# Antibody interface review: a Sphingomonas PqqD family chaperone

Target, the HPr-rel-A system PqqD family peptide chaperone from Sphingomonas: MAPLPHFRAEPYAVHPVIATADDMTLLFHRASGETHLLAAPMPDMLELLGEAPDTAAGLTARLCDRLGIAVDEEAGTVVSHRLAELEAAGLVWRD

Starting antibody Fv: VH: EVQLLESGGDLIQPGGSLRLSCAASGVTFDNSSASWVRQAPGKGLEWVSIIKPFGRTNYADSVKGRFTISRDNSKNTLYLQMHSLRAEDTAVYYCARLDHVNAPFVWGKGTTVTVSS VL: DIVMTQSPSFLSASVGDRVTITCRASQGINLFLAWYQQKPGKAPKLLIQAASILQSGVPSRFSGSGSGTEFTLTISSLQPEDFATYYCQQLKSYPWTFGQGTKVEIK

In silico complex, binder last:
């Protein structure tokens, strides 16, 4: 049985955070030279992956724990869709 | 192509209830936060409510306790349940969707709610 | 709530003019300001996010600047299709309040 892919991000501290709001973060990605306006939960996801790589299921559990919410099928779907968006933006990659 | 289409606007008496719907195509609401914004006739824009991933919500003070935002991911539809309607709730109601990276807003075409005796 | 105040509320200008609209926040909002264009009978269209980030498909004659409490939207050379009402919105803190709008008429 093939192992599930692990998602990775750079350590979060390497990204200059230009500004923060209640649910948004303005972040500069040095490698691409692009500025991203990230809505929650993207900054938390990047921070968690920067601490340690994980599968989508593992990240879902860690994110839900940080946010104080129950892990369920909807949470897994939200995380999977957000990972695809972060990957398309070049902020996350996988094995 | 991403499109948002609101429906459910109607003429209703004060104190009544109404549910607005916003159907999305070309994108899913569980990919993004979604919001309602309204505009009274001849007036400016007023933010009403947002639903975010994991079902978190926020409301304008003018509608708290009377309006409930929700979504049904199986129907790819955003809702605004309105109770205890007042004349000042008369407006065109727009739904809007926010992407989570680089946060562009996509807006629907609006649905009209008129609260009048 | 953070109050957003636009000035002027109304302006009339000629094609080719440089137009500047200002937006003032009652509290610091850092860079969390968006600009919208709304034409009669249409939904608003996002022009600028995060005070200065021009959205895809928006003509380069539009630009935004400012931070903290004072922001500007500039149209470098006004075109006939720019007749519209313009709104700022802060996205720093809920509720995400709008300015009262600036109606731009073409002479």
């Amino acid at each position: 049985m093939a192992p599930l892919p692990h998602f990775r991000a750079e350590p979060y501290a390497v990204h200059p955070v230009i500004a923060t709001a209640d649910d948004m973060t303005l972040l500069f990605h040095r490698a691409s030279g692009e500025t991203h306006l990230l809505a929650a939960p993207m900054p938390d996801m990047l921070e968690l992956l920067g601490e340690a790589p994980d599968t989508a299921a593992g990240l879902t559990a860690r994110l839900c724990d940080r946010l104080g919410i129950a892990v369920d099928e909807e949470a897994g779907t939200v995380v999977s869709h957000r990972l695809a968006e972060l990957e398309a933006a070049g902020l996350v990659w996988r094995d | 192509e991403v499109q948002l289409l609101e429906s459910g606007g109607d003429l209703i008496q004060p104190g009544g209830s109404l549910r607005l719907s916003c159907a999305a195509s070309g994108v899913t609401f569980d990919n993004s936060s979604a919001s309602w914004v309204r505009q009274a006739p001849g007036k400016g824009l007023e933010w009403v409510s947002i639903i975010k991933p994991f079902g978190r919500t926020n409301y304008a003070d003018s509608v708290k306790g009377r309006f409930t935002i929700s979504r049904d991911n199986s129907k790819n539809t955003l809702y605004l349940q309105m109770h205890s309607l007042r004349a000042e709730d008369t407006a065109v109601y727009y739904c809007a969707r926010l992407d989570h990276v680089n946060a562009p807003f996509v807006w629907g075409k609006g649905t009209t709610v008129t609260v009048s005796s | 709530d953070i109050v957003m105040t636009q000035s002027p509320s109304f302006l009339s200008a000629s094609v080719g003019d440089r137009v500047t609209i200002t937006c003032r926040a009652s509290q610091g909002i850092n860079l969390f300001l968006a600009w919208y264009q709304q034409k009669p009978g249409k939904a608003p269209k996002l022009l600028i996010q995060a005070a200065s980030i021009l959205q895809s498909g928006v003509p380069s004659r539009f630009s935004g600047s400012g931070s903290g409490t004072e922001f500007t939207l500039t149209i470098s050379s006004l075109q006939p299709e720019d007749f519209a009402t313009y709104y700022c919105q802060q996205l720093k803190s809920y509720p995400w309040t709008f300015g009262q709008g600036t109606k731009v008429e073409i002479k």

The site combines a strand surface (A19, M24, L26, H36–A39), an acidic loop (D22, D23) and a helical face, where L67, A75 and V78 lie near charged E74, R82 and E85. Binder residues carry H: or L: for the heavy or light chain, target residues have no prefix, and numbering is sequential along each chain.

Every structure and outcome here is computed, and nothing is measured. Each round is compared with the template, the best design so far, which is initially the starting Fv.

## Round 1: L:A50G + L:S93K + L:Y94T

L:A50 rests on L26. In CDR-L3, L:S93 grazes D22, while L:Y94 lies against D22 and D23 and hydrogen-bonds to both. The changes are predicted to be strongly deleterious. Threonine lets go of the acidic loop, lysine gains no salt bridge and glycine hardly reaches L26, so uncompensated loss of contact is the likely cost.

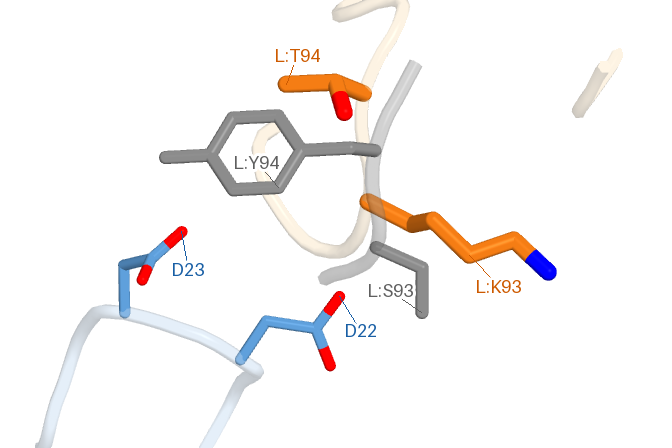
L:Y94T and L:S93K beside D22 and D23, with old side chains gray, new ones orange and target residues blue. Only one of the repeated predictions is pictured each time, with dashes for its possible hydrogen bonds; the description keeps to bonds found in a majority of the models.

## Round 2: H:N31W + H:K52D + H:N102F

H:N31 brushes R82, H:K52 forms a salt bridge with D23, and H:N102 in CDR-H3 hydrogen-bonds to H36 and the L37 backbone. The modelled interface deteriorates sharply. Tryptophan finds T77 and V78, and phenylalanine moves to A88 and A89, but the salt bridge and the CDR-H3 backbone bonds to L37 and A39 disappear. Aspartate probably also suits the acidic loop poorly.

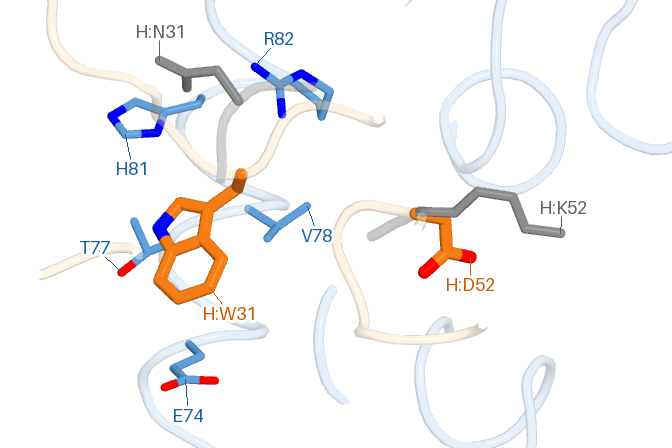
H:N31W and H:K52D with T77, V78, H81 and R82, the old binder overlaid on the new pose.

## Round 3: H:S32D + H:R56K + H:N102T

H:S32 skims R82, H:R56 pairs with D23, and H:N102 bonds to the strand. This set is expected to hurt. Aspartate gains a salt bridge with R82 but sits close to like-charged E85. Neither lysine nor threonine holds the target, and those losses probably outweigh the gain.

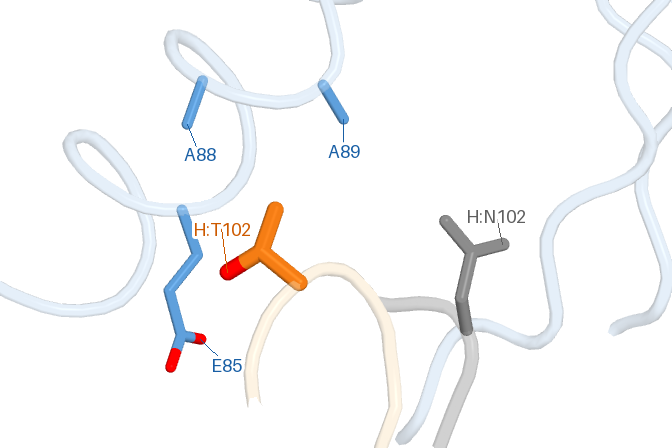
H:N102T with E85, A88 and A89, the old binder overlaid on the new pose.

## Round 4: H:T28V + H:L98S + L:F32R

H:T28 only brushes H81, H:L98 touches M24, and L:F32 in CDR-L1 covers A19–A21, M24 and L37. The changes are predicted to destabilize the complex severely. The resulting pose is too uncertain to read contacts from, though polar side chains plausibly fit badly against this largely nonpolar patch.

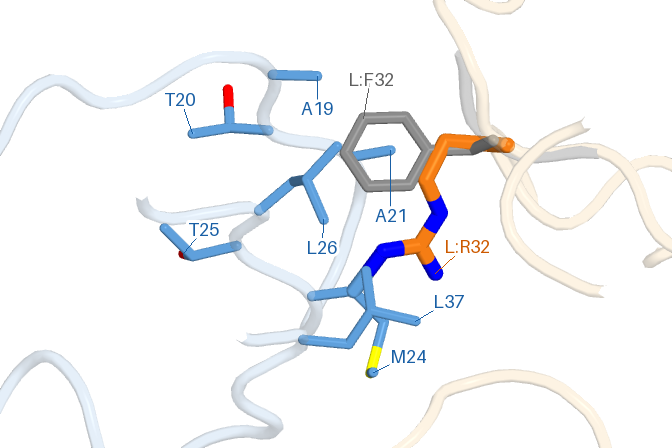
L:F32R with A19, T20, A21, M24 and L37.

## Round 5: H:N31Y + H:N102R + L:A50V + L:I53V

H:N31 lies at the edge of R82 and H:N102 bonds to H36 and L37, while L:A50 and L:I53 in CDR-L2 touch L26 and T35, respectively. The combination is predicted to be deleterious. Tyrosine gains H81 and R82, and L:V50 adds L37. However, L:V53 falls short of T35, arginine loses the strand bonds, and H:V101 leaves L38 and E85, suggesting a less well seated CDR-H3.

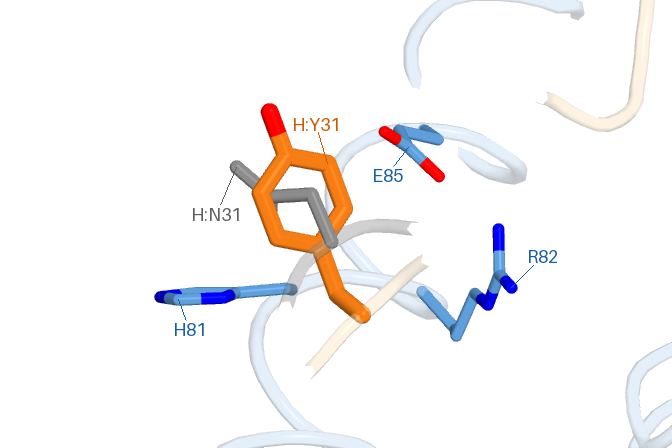
H:N31Y with H81, R82 and E85.

## Round 6: H:L98N + L:K92N + L:Y94G

H:L98 contacts M24, L:K92 touches A21 and bonds to the D22 backbone, and L:Y94 holds D22 and D23. The modelled interface deteriorates. The backbone bond at L:92 survives, as it needs no particular side chain, but all the replacements give up packing, which may explain the decline.

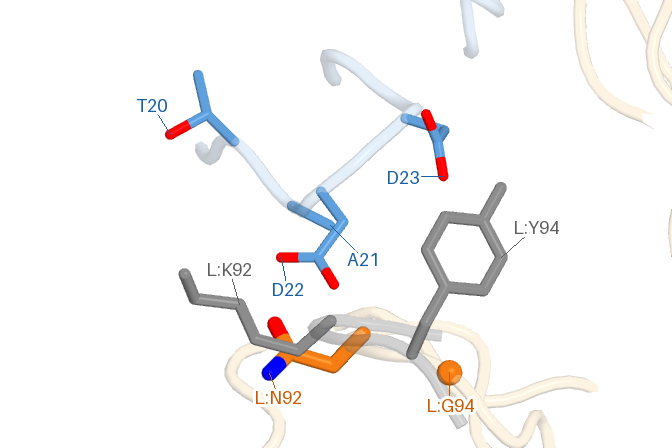
L:K92N and L:Y94G with A21, D22 and D23.

## Round 7: H:D30E + H:F54A + L:S93D

H:D30 hydrogen-bonds to H81 and R82, and L:S93 grazes D22. H:F54 in CDR-H2 occupies a hydrophobic patch of P41, L67, I69, A75 and V78. These changes are expected to hurt badly. Alanine vacates the patch, glutamate ends up beside acidic E74, and L:D93 makes no lasting contact. Lost burial and charge repulsion probably both contribute.

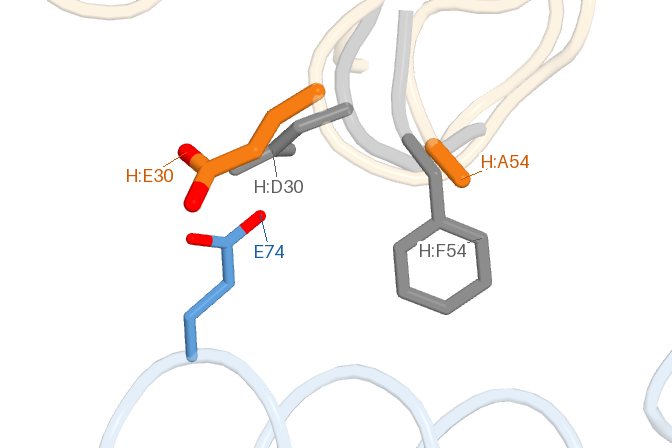
H:F54A and H:D30E with E74, the old binder overlaid on the new pose.

## Round 8: H:F54L + H:N102I + L:F32I + L:I53A

H:F54 fills the hydrophobic patch, H:N102 bonds to the strand, L:F32 spans A19 to L37, and L:I53 meets T35. A large destabilization is predicted. Leucine keeps I69, A75 and V78 but misses P41 and L67. L:I32 retains only A19 and A21, and the strand bonds and T35 contact go. With so much thinning at once, no single cause stands out.

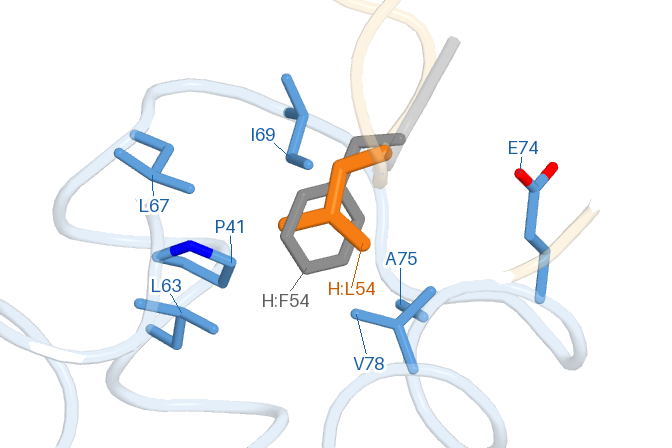
H:F54L with P41, L67, I69, A75 and V78.

## Round 9: H:F54L + H:L98I + L:L31Y + L:S93E

H:F54 sits in its patch, H:L98 against M24, L:L31 against L26, and L:S93 just beside D22. The set is predicted to destabilize the complex. Tyrosine adds I18 and glutamate remains peripheral, while isoleucine loses M24. Leucine again covers only part of the patch, suggesting that a hydrophobic side chain needs the ring's breadth there.

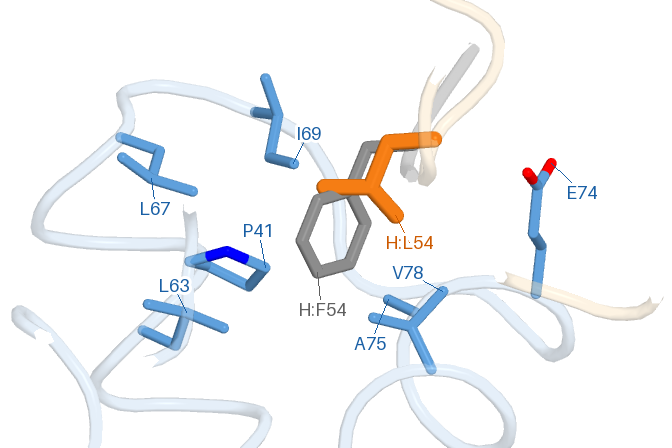
H:F54L with L67, I69, A75 and V78.

## Round 10: H:F54R + H:D99S + L:L31K

H:F54 lies among nonpolar residues, H:D99 sits near like-charged E85, and L:L31 touches L26. The modelled interface deteriorates greatly. Serine removes the charge conflict and lysine still reaches L26, but arginine only skims L67 and I69. Trading the buried ring for a charge is the likeliest cost.

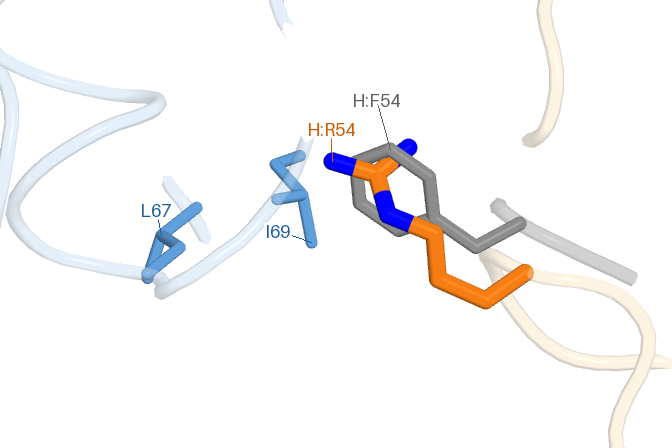
H:F54R with L67 and I69, the old binder overlaid on the new pose.

## Round 11: H:N31F + H:P53D + L:F32I

H:N31 grazes R82, H:P53 in CDR-H2 touches P41, and L:F32 covers the strand surface. The changes are predicted to be beneficial, and this design becomes the template. Aspartate keeps P41, adds V78 and forms a salt bridge with R82, a plausible but not isolated source of the gain. H:F31 has no consistent partner, and L:I32 covers less than the ring did, although H:A103 now reaches M24.

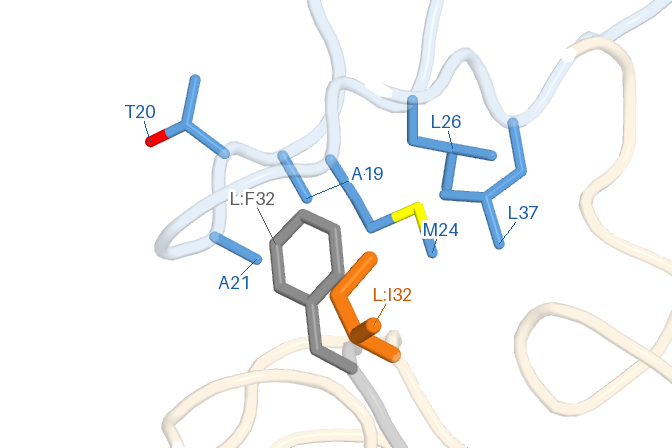
L:F32I with A19, A21, M24 and L37.

## Round 12: H:V101I + H:N102S + L:Y94F

H:V101 contacts L38 and E85, H:N102 bonds to the L37 backbone, and L:Y94 holds the acidic loop. The combination is expected to hurt, so the round 11 template stays. Isoleucine adds H36, M42 and L86, but serine loses the L37 bonds and phenylalanine lacks the hydroxyl for D23. In this setting, the lost hydrogen bonds may outweigh the added packing.

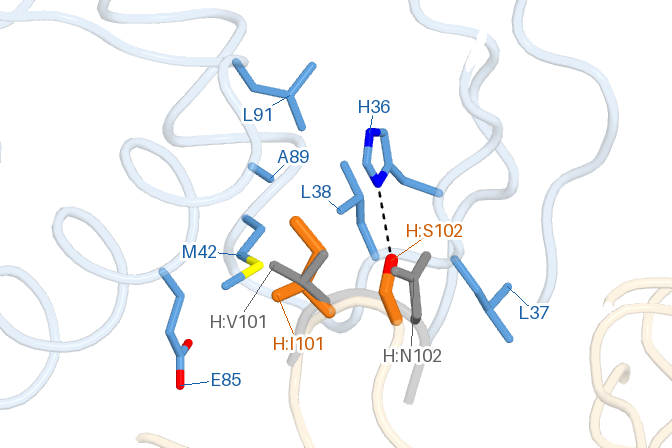
H:V101I and H:N102S with H36, L37, L38, M42 and E85.

## Round 13: H:S33W + H:D99E + H:V101I

H:S33 in CDR-H1 has no regular partner, H:D99 is near E85, and H:V101 touches L38 and E85. The modelled interface improves, and all these changes enter the template. Tryptophan reaches D23, M24, A39 and A40, while isoleucine extends to H36, M42 and L86. Glutamate remains near E85, so better filling by the two larger nonpolar residues is the likely explanation.

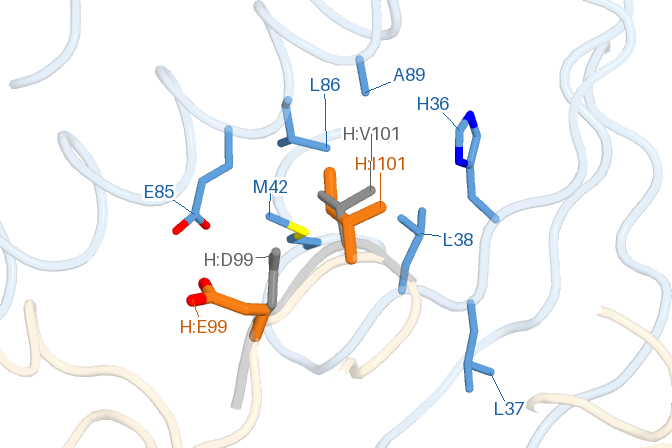
H:V101I and H:D99E with L38, M42, E85 and L86.

## Round 14: H:D53P + H:I101V + H:N102S + L:I32F

H:D53 pairs with R82, H:I101 reaches L86, H:N102 bonds to L37, and L:I32 touches A19 and A21. The set is predicted to be deleterious and is not kept. Phenylalanine recovers its broad coverage and serine retains a backbone bond to L37. The R82 salt bridge and L86 contact vanish, however, which suggests that they matter more here.

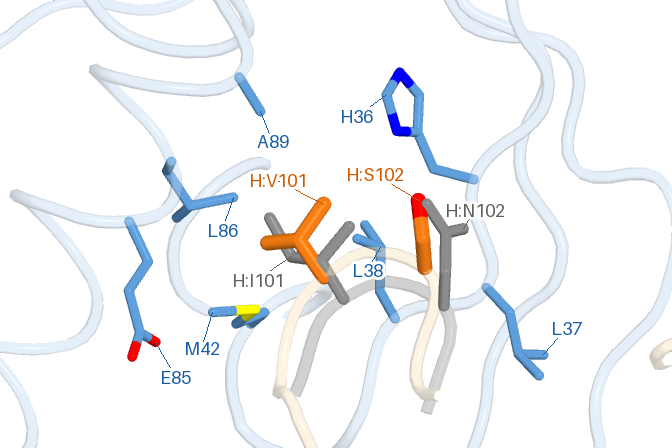
H:I101V and H:N102S with L37, L38, M42 and L86.

## Round 15: H:G55K + H:N102S + H:P104R + L:Y94F

H:G55 in CDR-H2 skims E74, H:N102 bonds to L37, H:P104 has no target partner, and L:Y94 holds D22 and D23. The changes are predicted to stabilize the complex and are carried forward. H:K55 forms a salt bridge with D72 and a backbone hydrogen bond to E74, and H:S32 now bonds to R82. Serine and phenylalanine make only glancing contact, arginine makes none, and H:K52 loses D23. The new hold on the helical side probably compensates, so H:N102 and L:Y94 appear replaceable in this context.

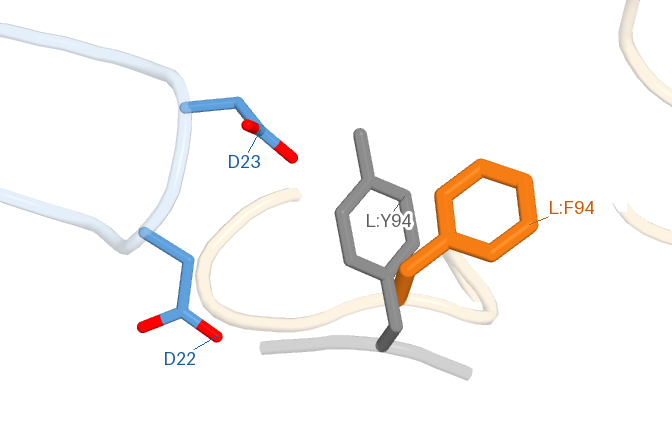
L:Y94F with D22 and D23.

## Round 16: H:W33E + H:F54R + H:K55S + L:S93H

H:W33 lies against D23 and A40, H:F54 fills its patch, H:K55 pairs with D72, and L:S93 now hydrogen-bonds to D22. These changes are expected to hurt greatly. Histidine keeps the D22 bond, but glutamate faces like-charged D23, arginine retains only I69, and serine releases D72 and E74. The heavy chain probably loses several anchors together.

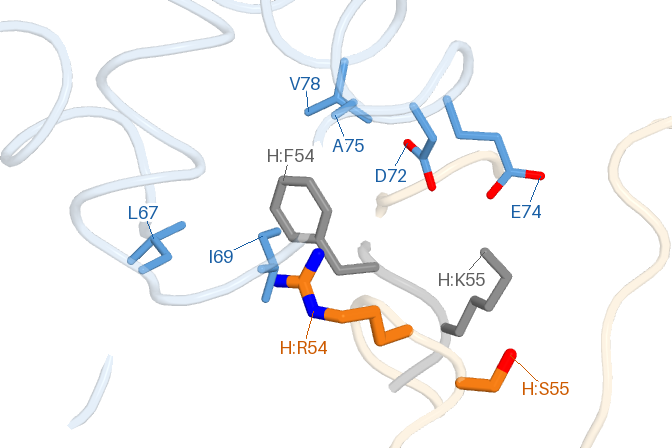
H:F54R and H:K55S with L67, I69, D72, E74 and V78.

## Round 17: H:W33G + H:S102W + L:F94S

H:W33 contacts D23 and A40, while H:S102 and L:F94 merely brush L37 and D22, respectively. The outcome is predicted to be strongly deleterious. The new tryptophan meets H36, but glycine and serine touch nothing consistently, and the CDR-H2 bonds to E74 disappear. Removing the H:W33 ring may leave a gap that unsettles the neighboring loop.

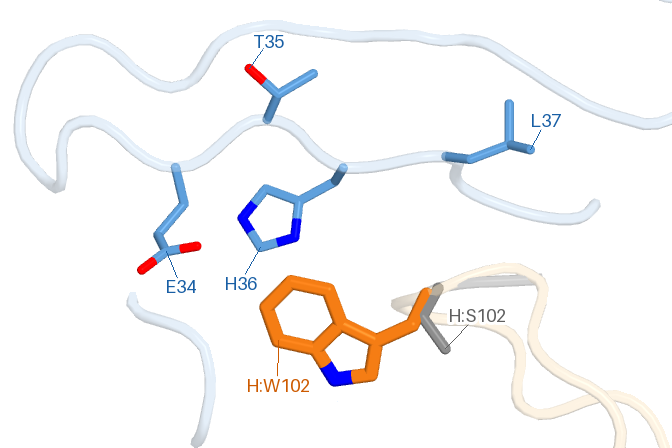
H:S102W with T35, H36 and L37.

## The resulting design

The best design comes from round 15 and is predicted to be far better than the start, with a confidently modelled interface. It carries H:N31F + H:S33W + H:P53D + H:G55K + H:D99E + H:V101I + H:N102S + H:P104R + L:F32I + L:Y94F.

Final Fv: VH: EVQLLESGGDLIQPGGSLRLSCAASGVTFDFSWASWVRQAPGKGLEWVSIIKDFKRTNYADSVKGRFTISRDNSKNTLYLQMHSLRAEDTAVYYCARLEHISARFVWGKGTTVTVSS VL: DIVMTQSPSFLSASVGDRVTITCRASQGINLILAWYQQKPGKAPKLLIQAASILQSGVPSRFSGSGSGTEFTLTISSLQPEDFATYYCQQLKSFPWTFGQGTKVEIK

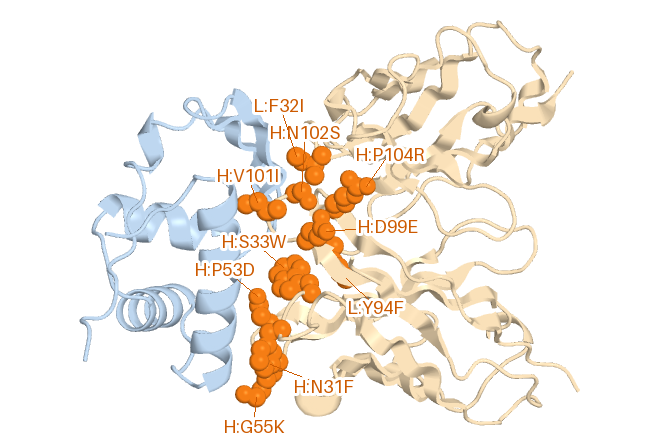
The whole final complex, with the target pale blue, the binder pale orange and side chains that differ from the start as orange spheres.

## What this target wants

Because changes always come in groups, preferences at single positions are inferences. The predictions most consistently favor phenylalanine at H:54, against L67, I69, A75 and V78; every set placing alanine, leucine or arginine there fares worse. They also favor tryptophan at H:33 against D23 and A40, and isoleucine at H:101 among L38, M42 and L86. H:H100 and H:A103 hold the strand through backbone bonds to A39 and L37.

Around this core, the models favor lysine at H:55 for D72 and hydrogen bonding from H:D30 to H81 and H:S32 to R82. Aspartate at H:53 belongs to the favored designs, although its R82 salt bridge is absent from the final model. On the light chain, nonpolar residues at L:31, L:32, L:50, L:53 and L:96 cover the strand surface, while L:K92 and L:S93 engage D22.

The predictions argue against charged residues in the hydrophobic patches, new acidic groups facing D23 or E74, bulky side chains at H:102, and small ones in place of the rings at H:33, H:54 and L:94.